User: The target is an immunoglobulin V-set domain-containing protein from Equus.
Target sequence: MQSLSAPAHRGYVPWKGLLLISRSLPSGPNAAEGQNVILVVQNLPRNLLGYNWFKGDRPSPKTEIAHYDIDRKTLIPGLAFTGRETICPYGSLLLANVTMEYAGNYTVFVIKRRLQYEVAIAQLHVHKPVPKPSTGIVKRRKHSRYIT
Starting nanobody, numbered sequentially: EVQLVESGGGLVEAGGSLRLSCVASGLTVSTHVLAWFRQVPGQEREFVSHIRLSDGSTYYADSVKGRFTISRDNAKNAMYLQMNELKPDDTAVYYCAAPVRDYLLEQVPDLYEFWGQGTQVTVSS

Structure prediction before any mutation:
């Protein structure tokens, strides 16, 4: 699994509590089409109510993938939910069998009690699988090495 | 469809008070809060306060806590924002807003679908 452990936002910490969105987008995981990808949430604060994941670098009802309510242990799909997404127990986003359209920014809101939150953004790169090299027939041109 | 109309803005001296009103119609069972936001030109909308429609519980931004009071009159389908001890920094257009569905992110303006036209509050020094 390519880049599953990639820390796309490893040093990413929300700066000042509520509504802080970093405009600096670190390099994110790199995946081939068809792979499963996990966008890992690091530096979780305490006293969490839940997680909200959005496609893009800005929240919107149309780009909400899902949110997870920690107390109810319930995932609630948003309008951008495709069925290939899961929010893992500690807030990370699993994307199953990604396509090229999954490339781009993803935003997570980590929601604290008392209606506070922290924000992180990750960028996912998706590429077509590398074509396999030709199978083992390279020595058919053995004569070309000593063309006299 | 949800419709929201604000009124009660105006010019007031620092230290003064204003009361904003928001008349709401077309609310659905999915409308779990009504909120006030404010905006200074060139800045993003800033959360001010909200009231939960189920139990009347209230929340305030730190910058207005203790000075502003949100309340609701269910009989009139109205929400109010009583603003006391006004400061020049409170100068803004004030909007009443409602979300399209229940989100845990009640302080994020981008997740509110329905907005009033806004009412100007200007606090002179």
């Amino acid at each position: 699994m390519q880049s599953l452990s990639a820390p796309a936002h490893r040093g990413y910490v929300p700066w000042k509590g509520l509504l802080l969105i970093s405009r600096s987008l670190p390099s994110g995981p790199n995946a081939a089409e068809g792979q499963n990808v996990i966008l890992v949430v690091q530096n979780l604060p305490r006293n969490l109510l839940g997680y909200n994941w959005f496609k893009g670098d800005r929240p919107s009802p149309k780009t909400e993938i899902a949110h997870y309510d920690i107390d109810r242990k319930t995932l609630i799909p948003g309008l951008a939910f495709t069925g290939r997404e899961t929010i893992c127990p500690y807030g990370s986003l699993l994307l199953a069998n990604v396509t090229m359209e999954y490339a781009g920014n993803y935003t997570v809101f980590v929601i604290k009690r008392r209606l506070q939150y922290e924000v992180a953004i990750a960028q996912l790169h998706v590429h077509k699988p590398v074509p396999k090299p030709s199978t083992g027939i390279v020595k058919r041109r053995k004569h070309s090495r000593y063309i006299t | 469809e949800v419709q929201l109309v604000e009124s009660g803005g105006g010019l007031v001296e620092a230290g003064g008070s204003l009361r904003l009103s928001c008349v709401a119609s077309g609310l659905t069972v999915s409308t779990h809060v009504l909120a006030w936001f404010r905006q200074v030109p060139g800045q993003e909308r800033e959360f001010v306060s909200h009231i939960r429609l189920s139990d009347g519980s209230t929340y305030y931004a730190d910058s207005v806590k203790g000075r502003f009071t949100i309340s609701r009159d269910n009989a009139k389908n109205a929400m109010y924002l009583q603003m006391n001890e006004l400061k020049p920094d409170d100068t803004a257009v004030y909007y009443c807003a409602a979300p399209v569905r229940d989100y845990l992110l009640e302080q994020v303006p981008d997740l509110y679908e329905f907005w009033g036209q806004g009412t100007q509050v200007t606090v002179s020094s």

Advisor: All structures and binding effects here are predictions, and none of these binders has been made or measured.

User: What happens with Y to F at position 103 and L to I at position 111, both in the binder's CDR3?

Advisor: The predicted effect is neutral, so the starting design remains the template. F103 keeps the tyrosine's contact with target E64 and adds P61. L111 lies against target F54, P59, S60 and P61, whereas isoleucine only grazes the prolines. Binder Q107 also gains target Y117, so gains and losses may cancel.

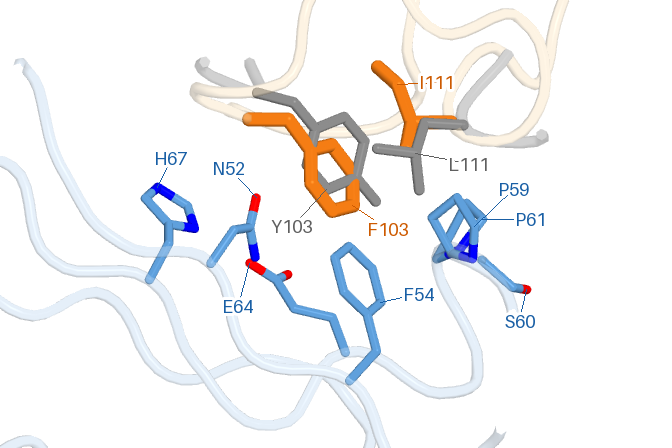
Y103F and L111I near target F54, P59, P61 and E64, with old side chains gray, new ones orange and target residues blue. Throughout, dashed lines are the polar contacts of just the one model drawn; the discussion ignores those that don't recur across predictions.

User: And D to R at position 102, in the same loop?

Advisor: This is expected to help, and the mutant becomes the template. The aspartate only brushes target H67, while the arginine sits near target R72, a pairing of like charges that hardly explains a gain. A new contact between binder L104 and target D69 may contribute.

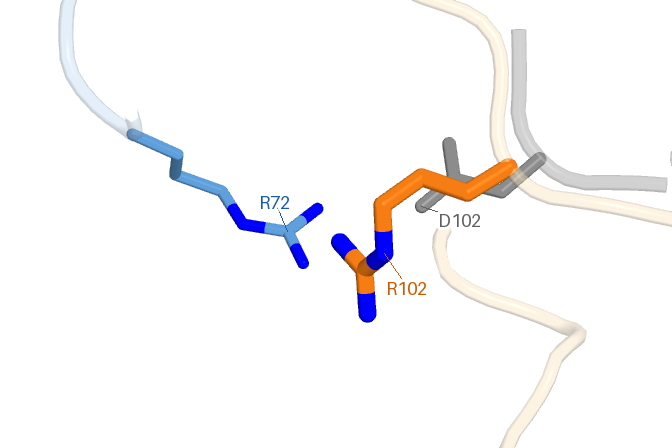
D102R with target R72.

User: What about Y to R at position 59, in CDR2, with L to I at position 104?

Advisor: The predicted effect is strongly negative. In the template, Y59 rests on target L115, and L104 on target D69 and I111. The mutant has no reliable bound arrangement. A charge beside leucine or a differently branched side chain at 104 could be responsible, but the pair cannot be separated.

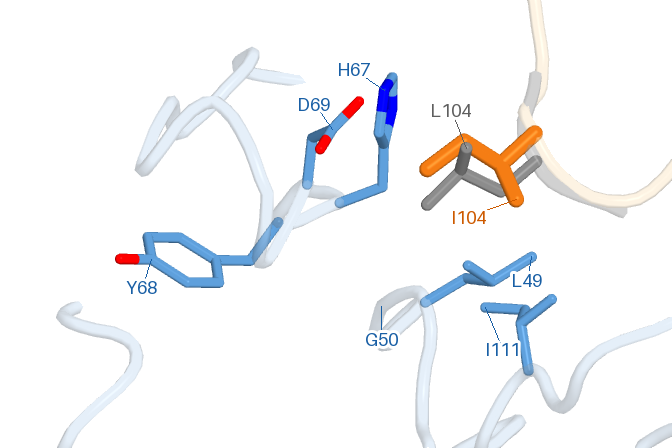
L104I near target H67, D69 and I111.

User: How about V to S at position 29, in CDR1, and Q to M at position 107?

Advisor: Together they are expected to help, and both enter the template. Neither residue at 29 keeps steady contact with the target. M107 gives up glutamine's hydrogen bond to the backbone of target L115 but still lies against L115 and Y117, which plausibly suit a flexible, nonpolar chain. The binder also shifts: its framework E44 meets target R10, and its V108 leaves Y117. Neither mutation can take the credit alone.

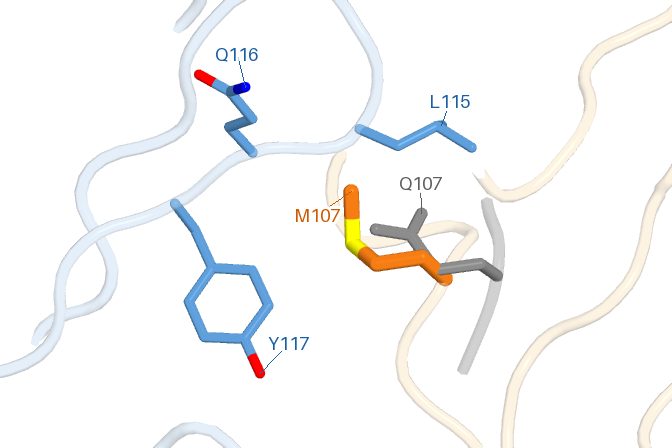
Q107M beside target L115, Q116 and Y117.

User: Suppose we change R to D at position 102 and D to E at position 110?

Advisor: That is expected to hurt badly. D102 moves away from target R72 and only skims H67. D110 sits against target P59, while the longer glutamate makes glancing contact with P59, S60 and P61. Binder L104 gains target G50, but V108 loses P59 and E44 loses R10. A looser hold around P59 may be part of the cost.

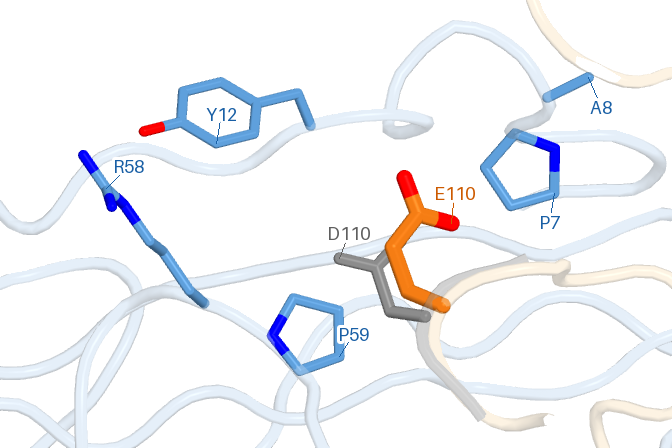
D110E near target R58 and P59.

User: What do M to D at position 107 and E to I at position 113 do?

Advisor: Their predicted effect is strongly negative. D107 keeps target L115 but loses Y117, and I113 gives up the glutamate's faint contact with target P61. The binder moves, bringing its H50, R52 and Y59 toward target R114, with a hydrogen bond from H50 but a like charge from R52. A short, charged side chain probably covers the L115 and Y117 patch poorly, though 113 may matter too.

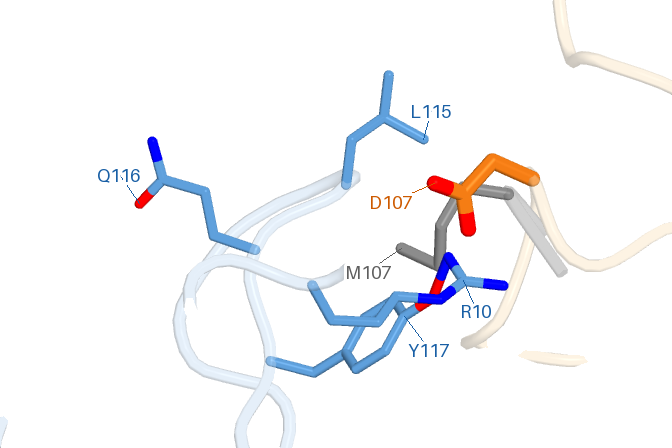
M107D near target L115 and Y117.

User: And L to I at position 105 alone?

Advisor: It is expected to hurt a great deal, so leucine stays. L105 nestles among target N52, F54, F109, I111 and Y117, a largely hydrophobic patch on the strands. Isoleucine no longer reaches Y117, and the binder shifts, with V108 picking up Y117 and E44 leaving R10. The two side chains are equal in size, so shape seems to matter: isoleucine branches closer to the backbone.

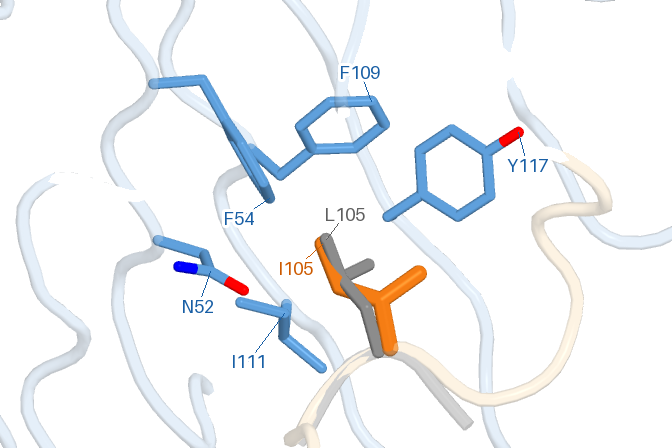
L105I among target N52, F54, F109, I111 and Y117.

User: What about D to E at position 110 by itself?

Advisor: The predicted effect is negative. Glutamate still touches target P59, but the binder moves and its E44 loses target R10. The charge is unchanged, so the extra length is the likely problem. The loss is milder than when D102 accompanies it, suggesting that aspartate at 102 is also costly in this template.

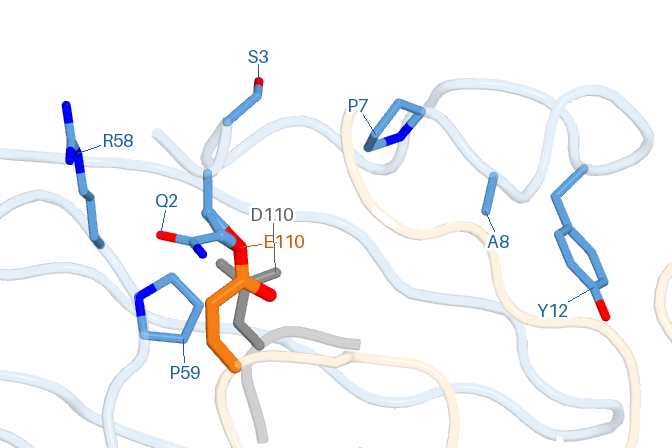
D110E alongside target R58 and P59.

User: Next, L to P at position 104 with L to F at position 105?

Advisor: Expect this pair to hurt severely. The template's L104 contacts target H67, D69 and I111, and L105 fills the neighboring patch around F54 and F109. For the mutant, no dependable binding position emerges. Proline restricts the backbone and phenylalanine adds rigid bulk, so either could spoil the fit.

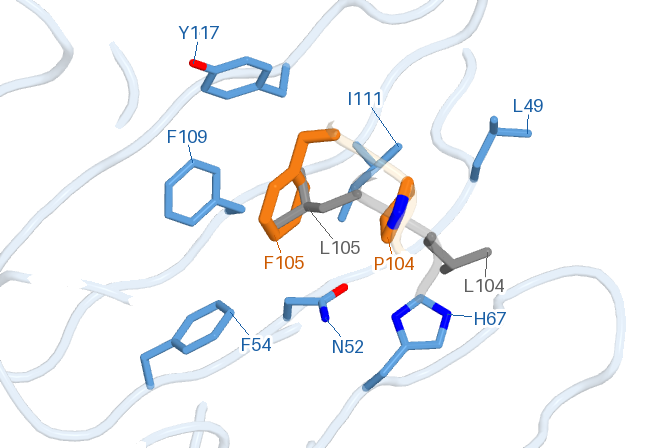
L104P and L105F near target F54, H67, F109 and I111.

User: How do Y to W at position 103 and D to M at position 110 fare?

Advisor: The effect is predicted to be strongly negative. Y103 normally leans on target E64 and D110 on target P59, but the mutant cannot be placed with confidence. The larger ring may not fit, or removing an acid near target R58 may be costly.

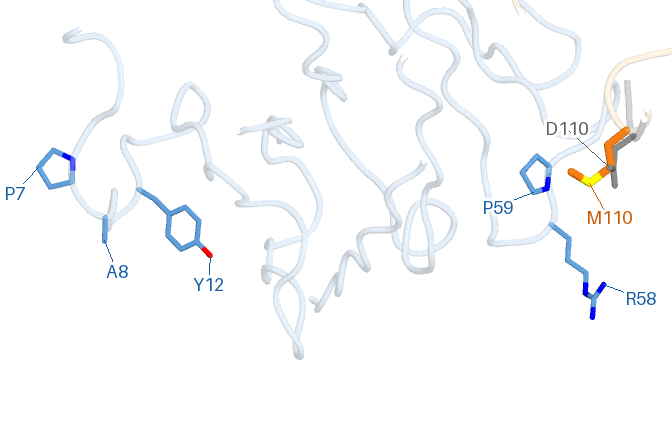
D110M near target R58 and P59.

User: And E to P at position 106?

Advisor: This is expected to hurt greatly. E106 has no lasting target contact, yet with proline the complex has no convincing arrangement. Position 106 lies between the contacting L105 and M107, so proline, which limits backbone angles and lacks an amide hydrogen, probably distorts the loop that presents them.

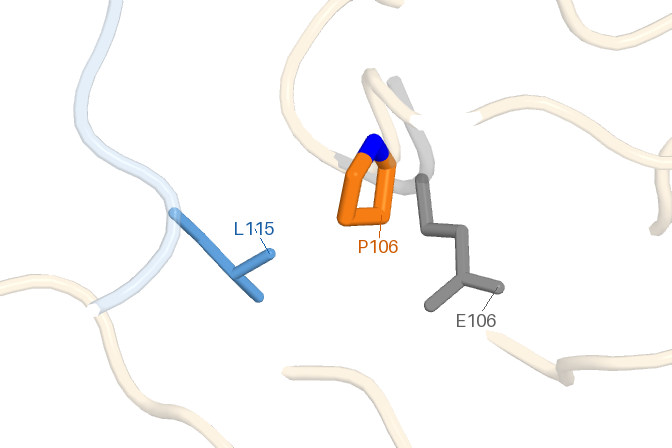
E106P with target L115.

User: What about M to W at position 107 with L to I at position 111?

Advisor: The predicted effect is very negative. The template's M107 covers target L115 and Y117, and its L111 covers F54 and P59 through P61, while the mutant's placement is uncertain. I111 is tolerated alongside F103 in the starting design, which casts suspicion on the bulky tryptophan without proving it responsible.

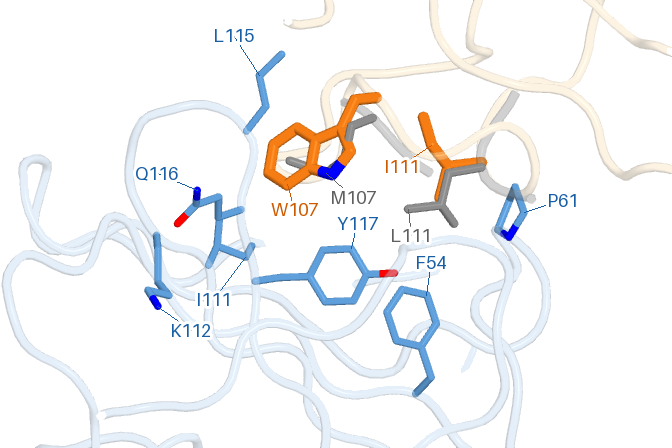
M107W and L111I near target F54, P61, L115 and Y117.

User: Then Y to V at position 103 with D to E at position 110?

Advisor: These are expected to hurt substantially. Valine loses the tyrosine's contact with target E64 and only brushes H67, while E110 grazes P59 through P61. As the binder shifts, its L104 gains target G50, but V108 loses P59, L111 loses P61 and E44 loses R10. This is worse than E110 alone, suggesting that valine is too small to replace the ring.

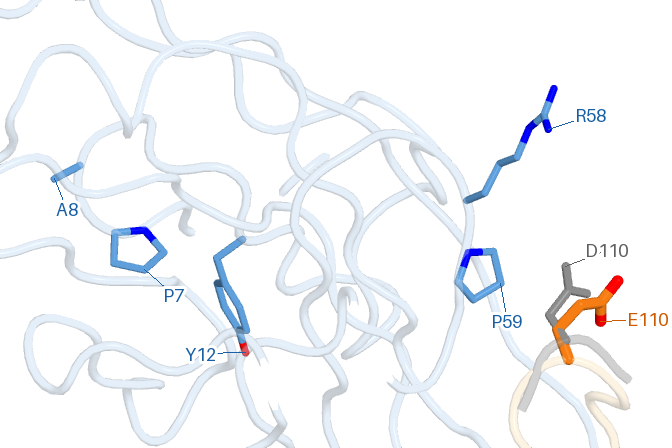
D110E close to target R58 and P59.

User: What happens with P to M at position 99, also in CDR3, and R to D at position 102?

Advisor: The predicted effect is positive, and this mutant becomes the template. Neither residue at 99 steadily touches the target. D102 leaves the like charge of target R72 and forms a backbone hydrogen bond with H67. The binder resettles: its Y103 makes a backbone hydrogen bond with target N52, V108 trades P59 for Y117, E113 meets P61 and E44 leaves R10. Removing proline may free the loop to sit this way, which would explain why D102 fares differently here, but M99 is not examined alone.

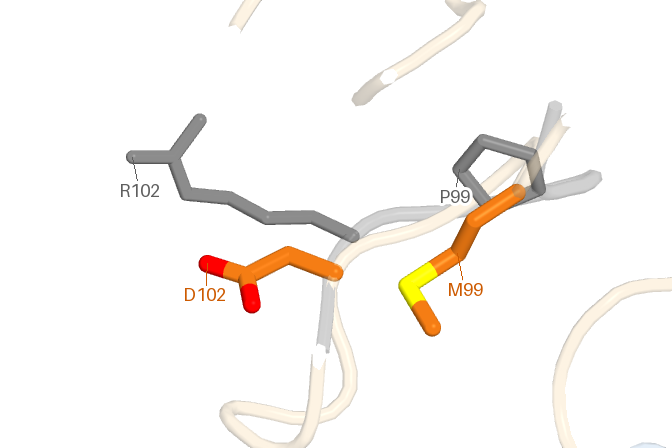
P99M and R102D, with no target residue near enough to be drawn.

User: And Y to R at position 103?

Advisor: It is expected to hurt considerably. Arginine stays against target E64 and adds a salt bridge to it, but loses the contact with P61 and the backbone hydrogen bond with N52. Binder L105 also loses target F54, D110 loses P59 and L111 loses P61. The ring apparently supports the surrounding packing in a way that an exposed charge pair cannot replace.

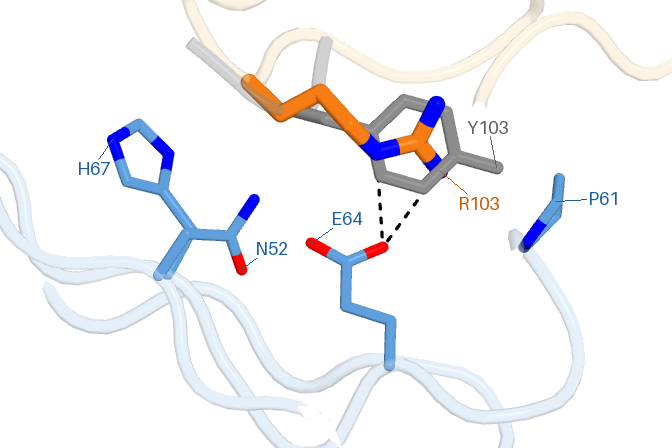
Y103R near target N52, P61, E64 and H67.

User: Which design comes out best, and what does this target want from a binder?

Advisor: The best is the template carrying V to S at position 29, P to M at position 99 and Q to M at position 107, with 102 back at its original D. It is predicted to bind far better than the start, with a confidently modelled interface.

Final sequence: EVQLVESGGGLVEAGGSLRLSCVASGLTSSTHVLAWFRQVPGQEREFVSHIRLSDGSTYYADSVKGRFTISRDNAKNAMYLQMNELKPDDTAVYYCAAMVRDYLLEMVPDLYEFWGQGTQVTVSS

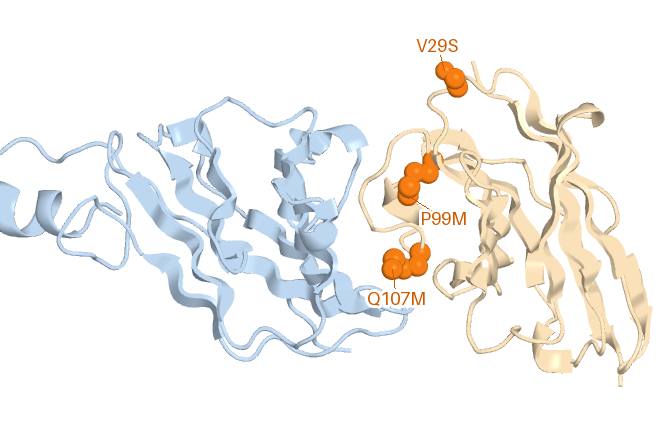
The final complex, with the target pale blue, the binder pale orange and side chains that differ from the start as orange spheres.

The predictions favor an interface carried by CDR3, with a hydrophobic center. Binder L105 fits among target F54, F109, I111 and Y117, flanked by L104 on target H67 and I111, and L111 on target F54 and P59 through P61. A flexible, nonpolar residue such as methionine suits 107, covering target L115 and Y117 with help from binder F47, Y59 and V108. Position 103 appears to want a tyrosine-sized ring against target P61 and E64.

Polar contacts complete the modelled fit. Binder R101 forms a salt bridge with target E64 and a hydrogen bond to the backbone of P77, the short D110 pairs with target R58, and D102 and Y103 make backbone hydrogen bonds with target H67 and N52. The preferred residue at 102 seems to depend on the rest of the loop.

The predictions disfavor isoleucine at 105, proline at 106, glutamate at 110 and arginine or valine at 103. With less certainty, since they appear only in pairs, they also argue against replacing L104 or putting aspartate or tryptophan at 107.